# Designing a minibinder for a bacterial DUF4143 domain-containing protein

Target sequence: MGRYIFLLEQAFVIYRLPSFSRNLRNEINKGRKIYFFDNGIRNSIINNFSPLNLRTDKGALWENILMSERLKKISYGQLYCNRYFWRTRQQQEIDYIEDYDGVLHAFKYKYSPELRSKLPLTFSKAYPQHSFSVIDLTDYEGFVMR

Starting binder: SFEEIFRERFGGAKVIYEFETEEFLFAVTEREGIYRAVLIDDDDGRIEISVAELTSESYLSKEFLDRMAEQLEEIFSQ

Modelled complex:
Amino acid sequence: MGRYIFLLEQAFVIYRLPSFSRNLRNEINKGRKIYFFDNGIRNSIINNFSPLNLRTDKGALWENILMSERLKKISYGQLYCNRYFWRTRQQQEIDYIEDYDGVLHAFKYKYSPELRSKLPLTFSKAYPQHSFSVIDLTDYEGFVMR
Amino acid sequence: SFEEIFRERFGGAKVIYEFETEEFLFAVTEREGIYRAVLIDDDDGRIEISVAELTSESYLSKEFLDRMAEQLEEIFSQ
Repeated sequence: MGRYIFLLEQAFVIYRLPSFSRNLRNEINKGRKIYFFDNGIRNSIINNFSPLNLRTDKGALWENILMSERLKKISYGQLYCNRYFWRTRQQQEIDYIEDYDGVLHAFKYKYSPELRSKLPLTFSKAYPQHSFSVIDLTDYEGFVMR
Repeated sequence: SFEEIFRERFGGAKVIYEFETEEFLFAVTEREGIYRAVLIDDDDGRIEISVAELTSESYLSKEFLDRMAEQLEEIFSQ
């Protein structure tokens, strides 16, 4: 395996985030979310780049930036967790979950802080050891910065 | 359809690359010098849209994008 080829392929790769189905097998089975992971980008979300001001896709772009930067933070900090999203057949959703030995940290990604976000009661009742955070443009630095 | 969603959401951009199956649409768009990778798929009955900015010209070659599309096909075949 050539080191050059490995680095080139890691510069922009596909990351698969699986669904979390522990204890809720009949609801959530083979879902996946796909994110693009770009090792070559130094994200400055506030910087001179204005991709977040583009039209109807800014929410998806925001989620991808947050996911990519979080994965980098986890990797550099040598944190060891399993990572998931969570969605029921009734379309309740948690964008991102980190599992640290059974303690679940749930995250909701929002581009705009205008909308109130609640953790679904189904989730909090099923997994009593959890935390919940909303990551938005006004409160994202702790999530992505080292 | 994924194509209809793609044209509705991204119709203001030039399409550099497009690859569609029954399970997903993968595309690269250009607008005002900004290149974006776009994935549209169906996750358990819900339409998902993933978007990332492409910051290097090496990501724009047909060989690279074909390889990305092949990886996506493999993921969605499982």

All structures here, and all verdicts on whether binding rises, falls or holds, are computed rather than measured.

## The binder's sheet and flanking helices

How would binding shift if the binder took on R31S, in strand 2?

Prediction: It would probably strengthen. The arginine has no steady target contact, and serine only grazes target L54. Binder R9 trades a backbone hydrogen bond to target T56 for a salt bridge with target D57, while binder R36 loses its contacts with target D57 and L54. The benefit may therefore be indirect. This variant becomes the running best.

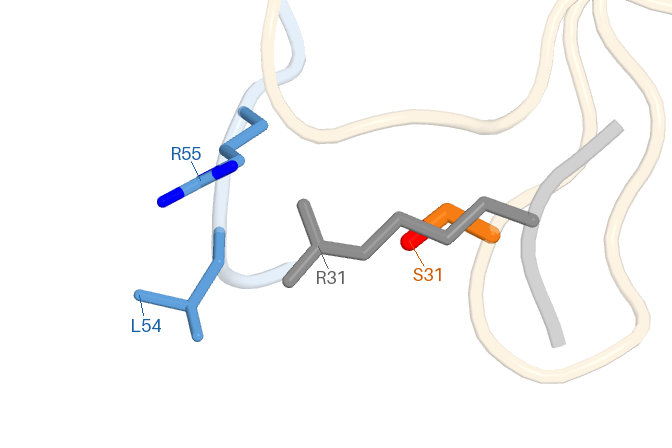
R31S near target L54 and R55, with the old side chain gray, the new one orange and target residues blue. Here and below, any dashes link polar atoms that lie close in one sampled model; a bond that most other predictions lack is treated as absent in the text.

Does the R46W/A52Q variant, altered in strand 4, show enhanced affinity over the running best?

Prediction: No, diminished. Tryptophan removes a like-charge pairing with target R87 and lies against target R87, Q91 and E93. Glutamine keeps alanine's partners, target F12 and F36, but may be too large and polar for that aromatic patch. Either substitution could be responsible, and neither is kept.

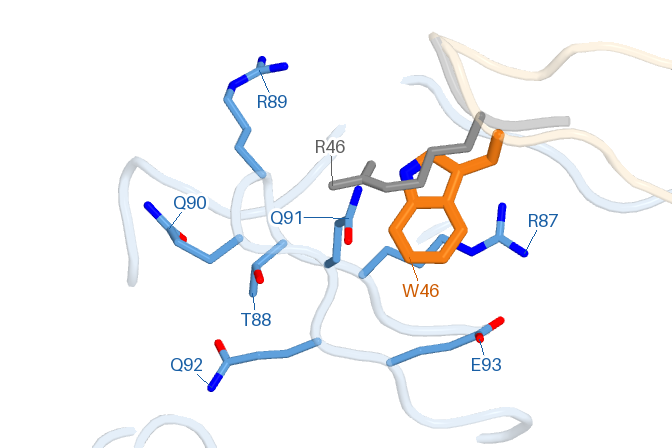
R46W beside the target stretch from R87 to E93.

Does R9M/A13Y, in helix 1 and the following loop, make this a weaker binder?

Prediction: Yes, a weaker binder. Methionine rests against target D57 and makes a backbone hydrogen bond to target T56, but cannot replace arginine's salt bridge. Tyrosine only brushes that threonine, and the binder shifts on the target. The lost charge pair is a plausible cause, and the variant is dropped.

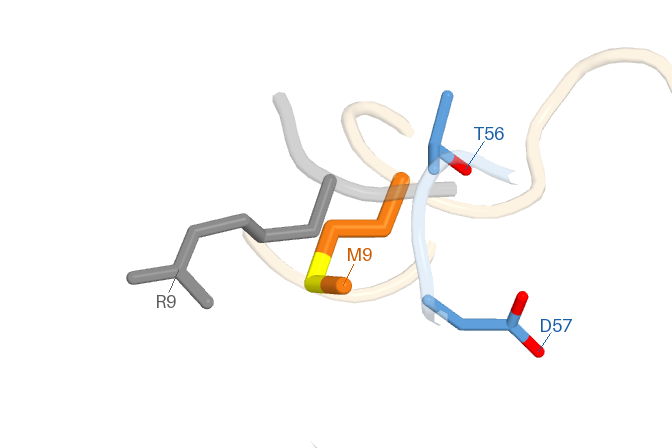
R9M with target T56 and D57.

Assume E48Q/M68L is introduced, in strand 4 and helix 2. Does binding drop?

Prediction: No, it stays about level. Glutamine replaces a salt bridge to target R87 with hydrogen bonds to that residue and the target R32 backbone. Leucine retains methionine's contacts with target F12 and I14 but misses target F36. Gains and losses may cancel, and the running best stands.

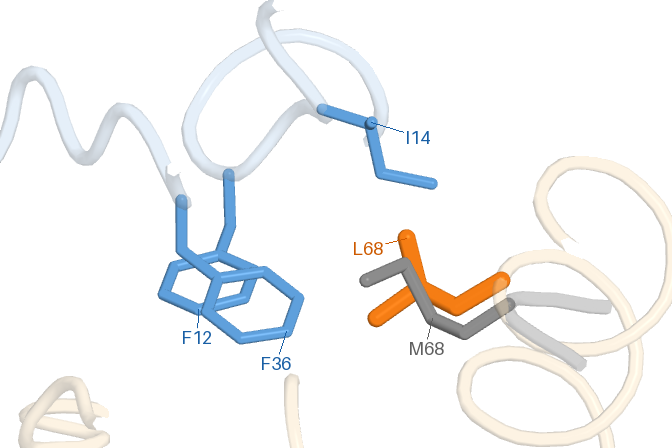
M68L with target F12, I14 and F36.

Suppose E53G/L72W enters strand 4 and helix 2. What happens to binding?

Prediction: It probably weakens greatly. Beforehand, binder E53 skims target F12, N48 and L61, and binder L72 sits against target I14. The variant cannot be placed reliably, so its contacts are unknown. Glycine might loosen the strand, or tryptophan might crowd the helix's contact face. Both are discarded.

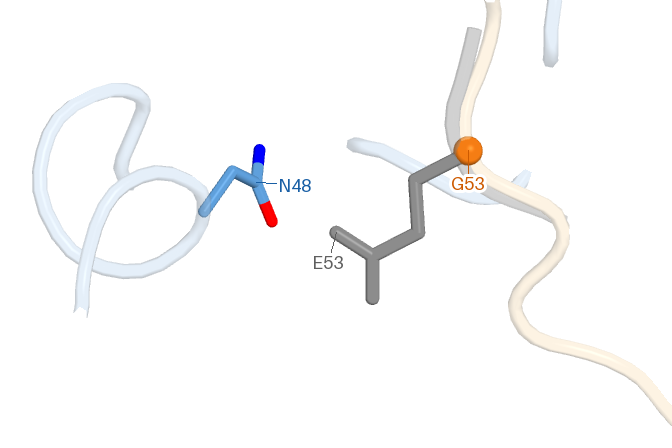
E53G near target N48, with the variant laid onto the earlier design's pose.

How would binding respond to G12Q/L39I, in the loop after helix 1 and in strand 3?

Prediction: It would likely weaken sharply. Glutamine loses glycine's faint contact with target R55. Isoleucine keeps leucine's contact with target F36 but loses target I34, and nearby binder residues lose packing on target F12 and F36. Branching close to the backbone may fit poorly here, though the loop could also miss glycine's flexibility. Neither is kept.

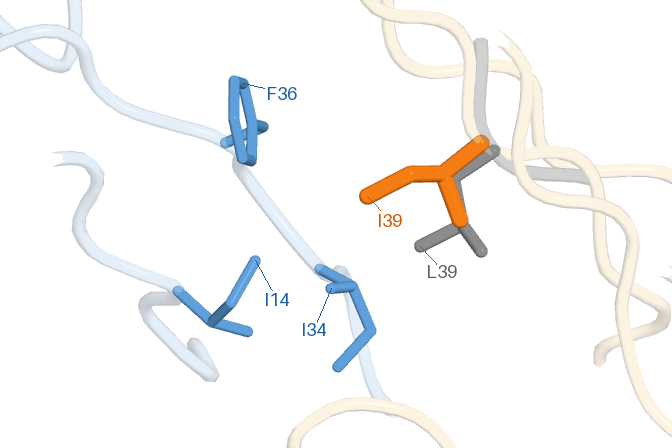
L39I with target I14, I34 and F36.

## The target's L54 loop and aromatic patch

Does R36F/I49L, in strands 3 and 4, enhance affinity over the running best?

Prediction: Yes, enhanced. Arginine lies against target T56 alone, whereas phenylalanine also reaches target L54 and L61. Leucine turns a glancing contact with target D57 into steady packing, and binder S31 gains a hydrogen bond to the target R55 backbone. A nonpolar ring plausibly suits the target's leucines, although the credit cannot be divided. Both substitutions carry forward.

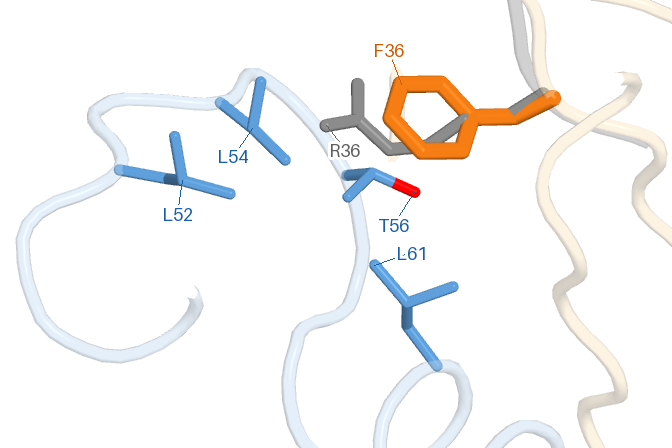
R36F with target L52, L54, T56 and L61.

Might A13V/Q78D, in the early loop and at the binder's tail, weaken binding?

Prediction: Not weaker, just about equivalent. Valine settles against target R55, which alanine only grazes, while binder position 78 has no steady partner before or after. The added contact seems to count for little, and the running best stays.

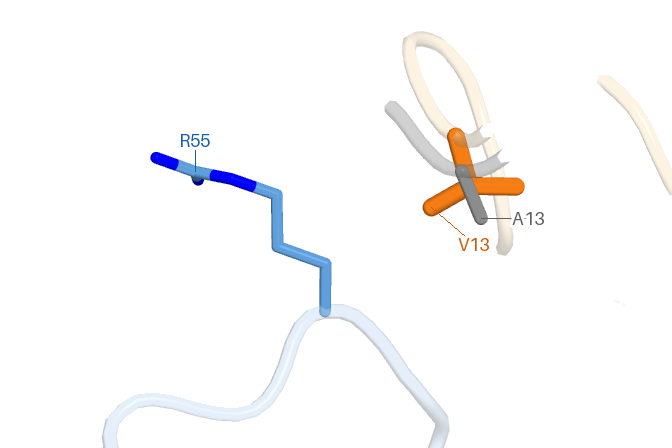
A13V beside target R55.

Assume the binder takes on F36M/L72N, in strand 3 and helix 2. Does binding fall?

Prediction: Yes, steeply. The old side chains cover target L54, T56 and L61 at one site and target I14 at the other. No dependable arrangement emerges for the variant, so new contacts cannot explain the result. Polar asparagine may be a poor replacement for leucine against isoleucine. The pair is set aside.

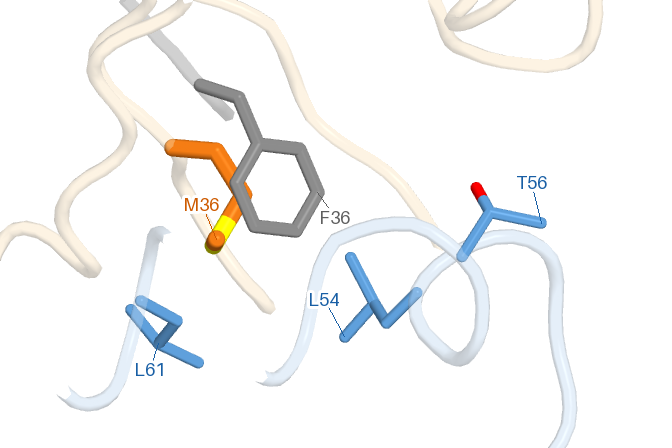
F36M with target L54, T56 and L61.

Suppose F64W is introduced into helix 2. What becomes of binding?

Prediction: Probably little change at all. Either ring rests on target F12, so this site appears to accept a larger aromatic without rewarding it. The binder keeps F64.

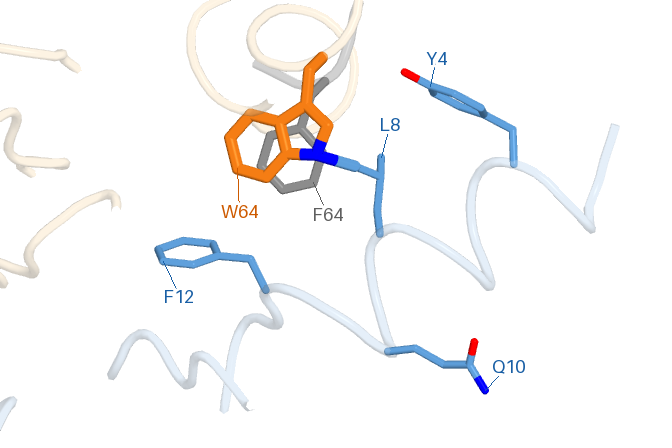
F64W with target Y4, L8, Q10 and F12.

## The target's R32–F36 strand and its surroundings

How would binding shift with F26W/D43N, in binder strands 2 and 3?

Prediction: It would probably strengthen. Tryptophan meets target F36, as phenylalanine does. Asparagine gives up aspartate's salt bridge to target R87, instead lying against target R32 and hydrogen bonding to its backbone. Unlike a carboxylate, an amide can donate a hydrogen bond, which may help, but the larger ring could contribute too. Both join the running best.

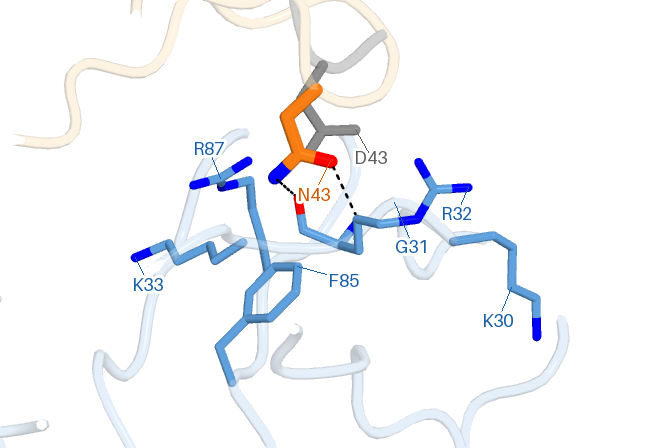
D43N with target K30, G31, R32, K33, F85 and R87.

Does the loop substitution A13Y, on its own, enhance affinity?

Prediction: No, comparable. Alanine touches target R55, while tyrosine contacts target L54 and hydrogen bonds to the target N53 backbone. Binder S31 and E32 lose their hold on the same loop, so one set of contacts seems to replace another. Alanine stays.

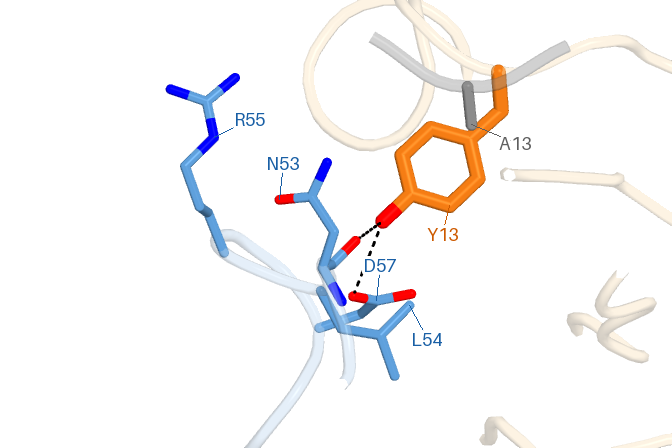
A13Y with target N53, L54, R55 and D57.

Would you expect S50A, in strand 4, to make a weaker binder?

Prediction: Not weaker, roughly equivalent. Losing the hydroxyl removes a hydrogen bond to the target I34 backbone, but alanine's methyl group meets target F36, which may compensate. The running best retains serine.

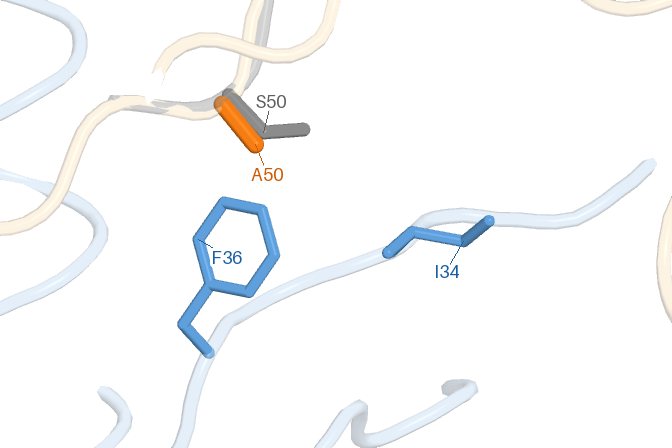
S50A with target I34 and F36.

Assume M68F is introduced into helix 2. Does binding drop?

Prediction: Yes, by a lot. Methionine spans target F12, I14 and F36, whereas phenylalanine exchanges target F12 for target L8. The binder shifts, losing further contacts with target F12, R55 and D57. Since leucine is tolerated here alongside E48Q, the likely trouble is the ring's rigid bulk. Methionine remains.

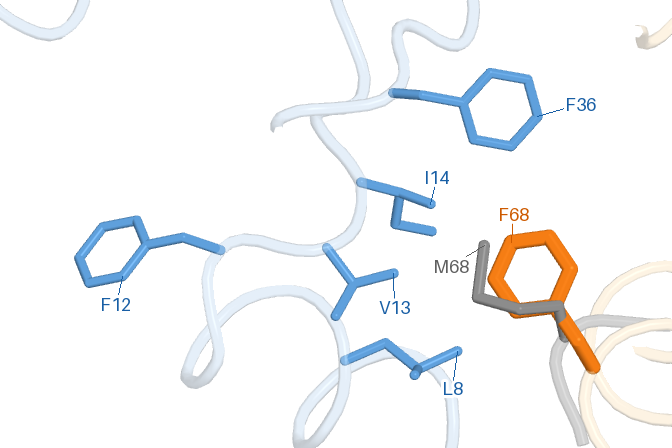
M68F with target L8, F12, V13, I14 and F36.

Suppose L39F/E53A enters strands 3 and 4. What happens to binding?

Prediction: It probably weakens greatly. Phenylalanine keeps leucine's partners, target I34 and F36. Alanine loses glutamate's hydrogen bond to target S44 and only skims the surface around target D38 and I41. The missing bond, crowding by the ring, or both could be responsible. Neither substitution is kept.

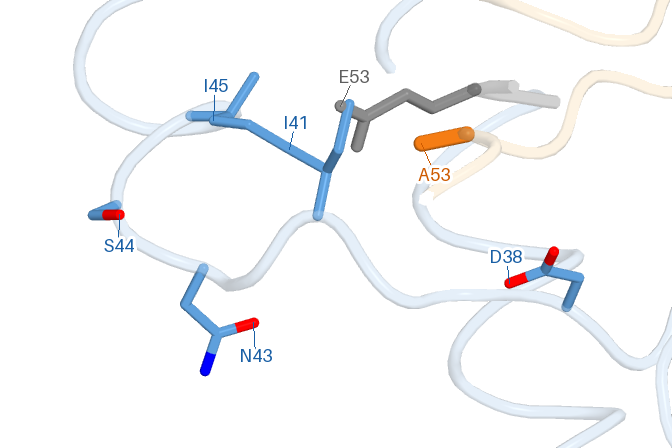
E53A with target D38, I41, N43, S44 and I45.

## The end of helix 2 and the interface rim

How would binding shift if the binder took on F36M/Q71D, in strand 3 and helix 2?

Prediction: It would probably hardly shift. Methionine covers target L54, T56 and L61 as phenylalanine does, and either residue at binder position 71 only grazes target I14. This tolerance points toward L72N as the problem in F36M/L72N, although the surrounding design has since changed. The running best stands.

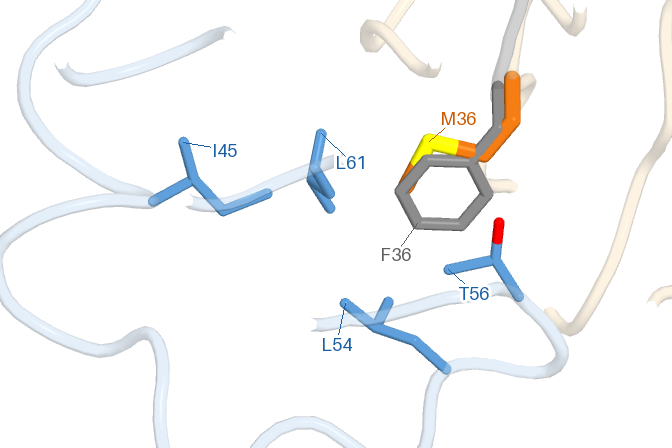
F36M with target I45, L54, T56 and L61.

Does L72Q/I75M, both in helix 2, enhance affinity over the running best?

Prediction: No, greatly diminished. Glutamine still touches target I14, but brings a polar group to a nonpolar partner. Methionine keeps isoleucine's contacts with target I14 and R16 and adds target Y15, yet loses both packing and a backbone hydrogen bond with target R32. Either change might unseat the helix's end, and both are dropped.

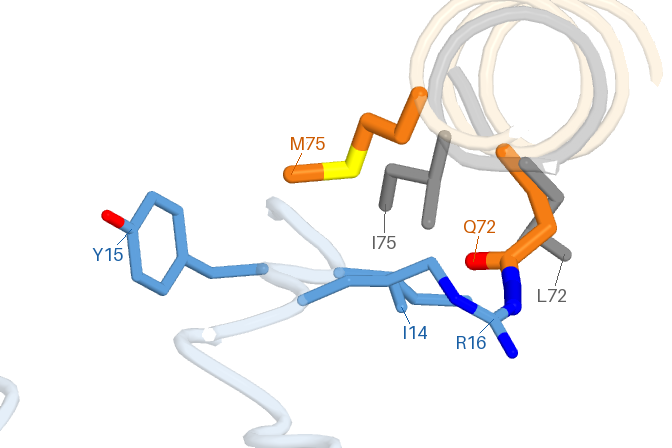
L72Q/I75M with target I14, Y15 and R16, the old binder laid onto the new pose.

Does R46M/F76T, in strand 4 and helix 2, make a weaker binder?

Prediction: Yes, a much weaker one. Arginine lies against target R87 and forms a salt bridge with target E93, while methionine finds no steady partner. Phenylalanine brushes target R32 and I34, whereas threonine meets target Y4 as the binder shifts. Contacts with the target's L54 loop also disappear, suggesting broad disruption that cannot be assigned to one substitution. Neither is kept.

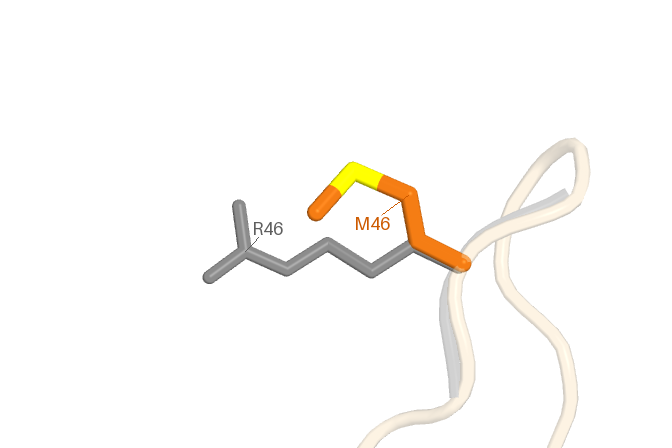
R46M with the old binder laid onto the new pose and no target residue close enough to draw.

## The whole interface

The overall best design carries F26W/R31S/R36F/D43N/I49L and is predicted to bind far better than the starting binder.

Final binder: SFEEIFRERFGGAKVIYEFETEEFLWAVTESEGIYFAVLIDDNDGRIELSVAELTSESYLSKEFLDRMAEQLEEIFSQ

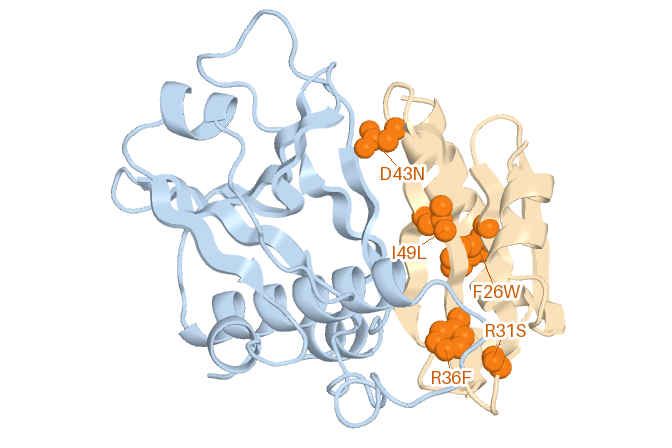
The final complex, with the target pale blue, the binder pale orange and side chains that differ from the start as orange spheres.

What does this target want? The predictions favor a closely fitted nonpolar surface over target F12, I14, I34 and F36, supplied by binder residues including W26, L39, A52, F64, M68, L72 and I75. Binder position 64 accepts phenylalanine or tryptophan, while position 68 appears to prefer methionine or leucine.

Around that core, they favor a hydrophobic side chain, phenylalanine or methionine, at binder position 36 against target L54 and L61, and serine over arginine at binder position 31. The favored polar pairings are binder R9 with target D57, binder N43 with the target R32 backbone, binder R46 with target E93, and binder E53 with target S44, though each is tested only in paired substitutions.

The clearest thing to avoid, by these predictions, is phenylalanine at binder position 68. Paired trials also argue against reshaping binder L39, shortening binder E53, or replacing binder L72 with something polar or very bulky.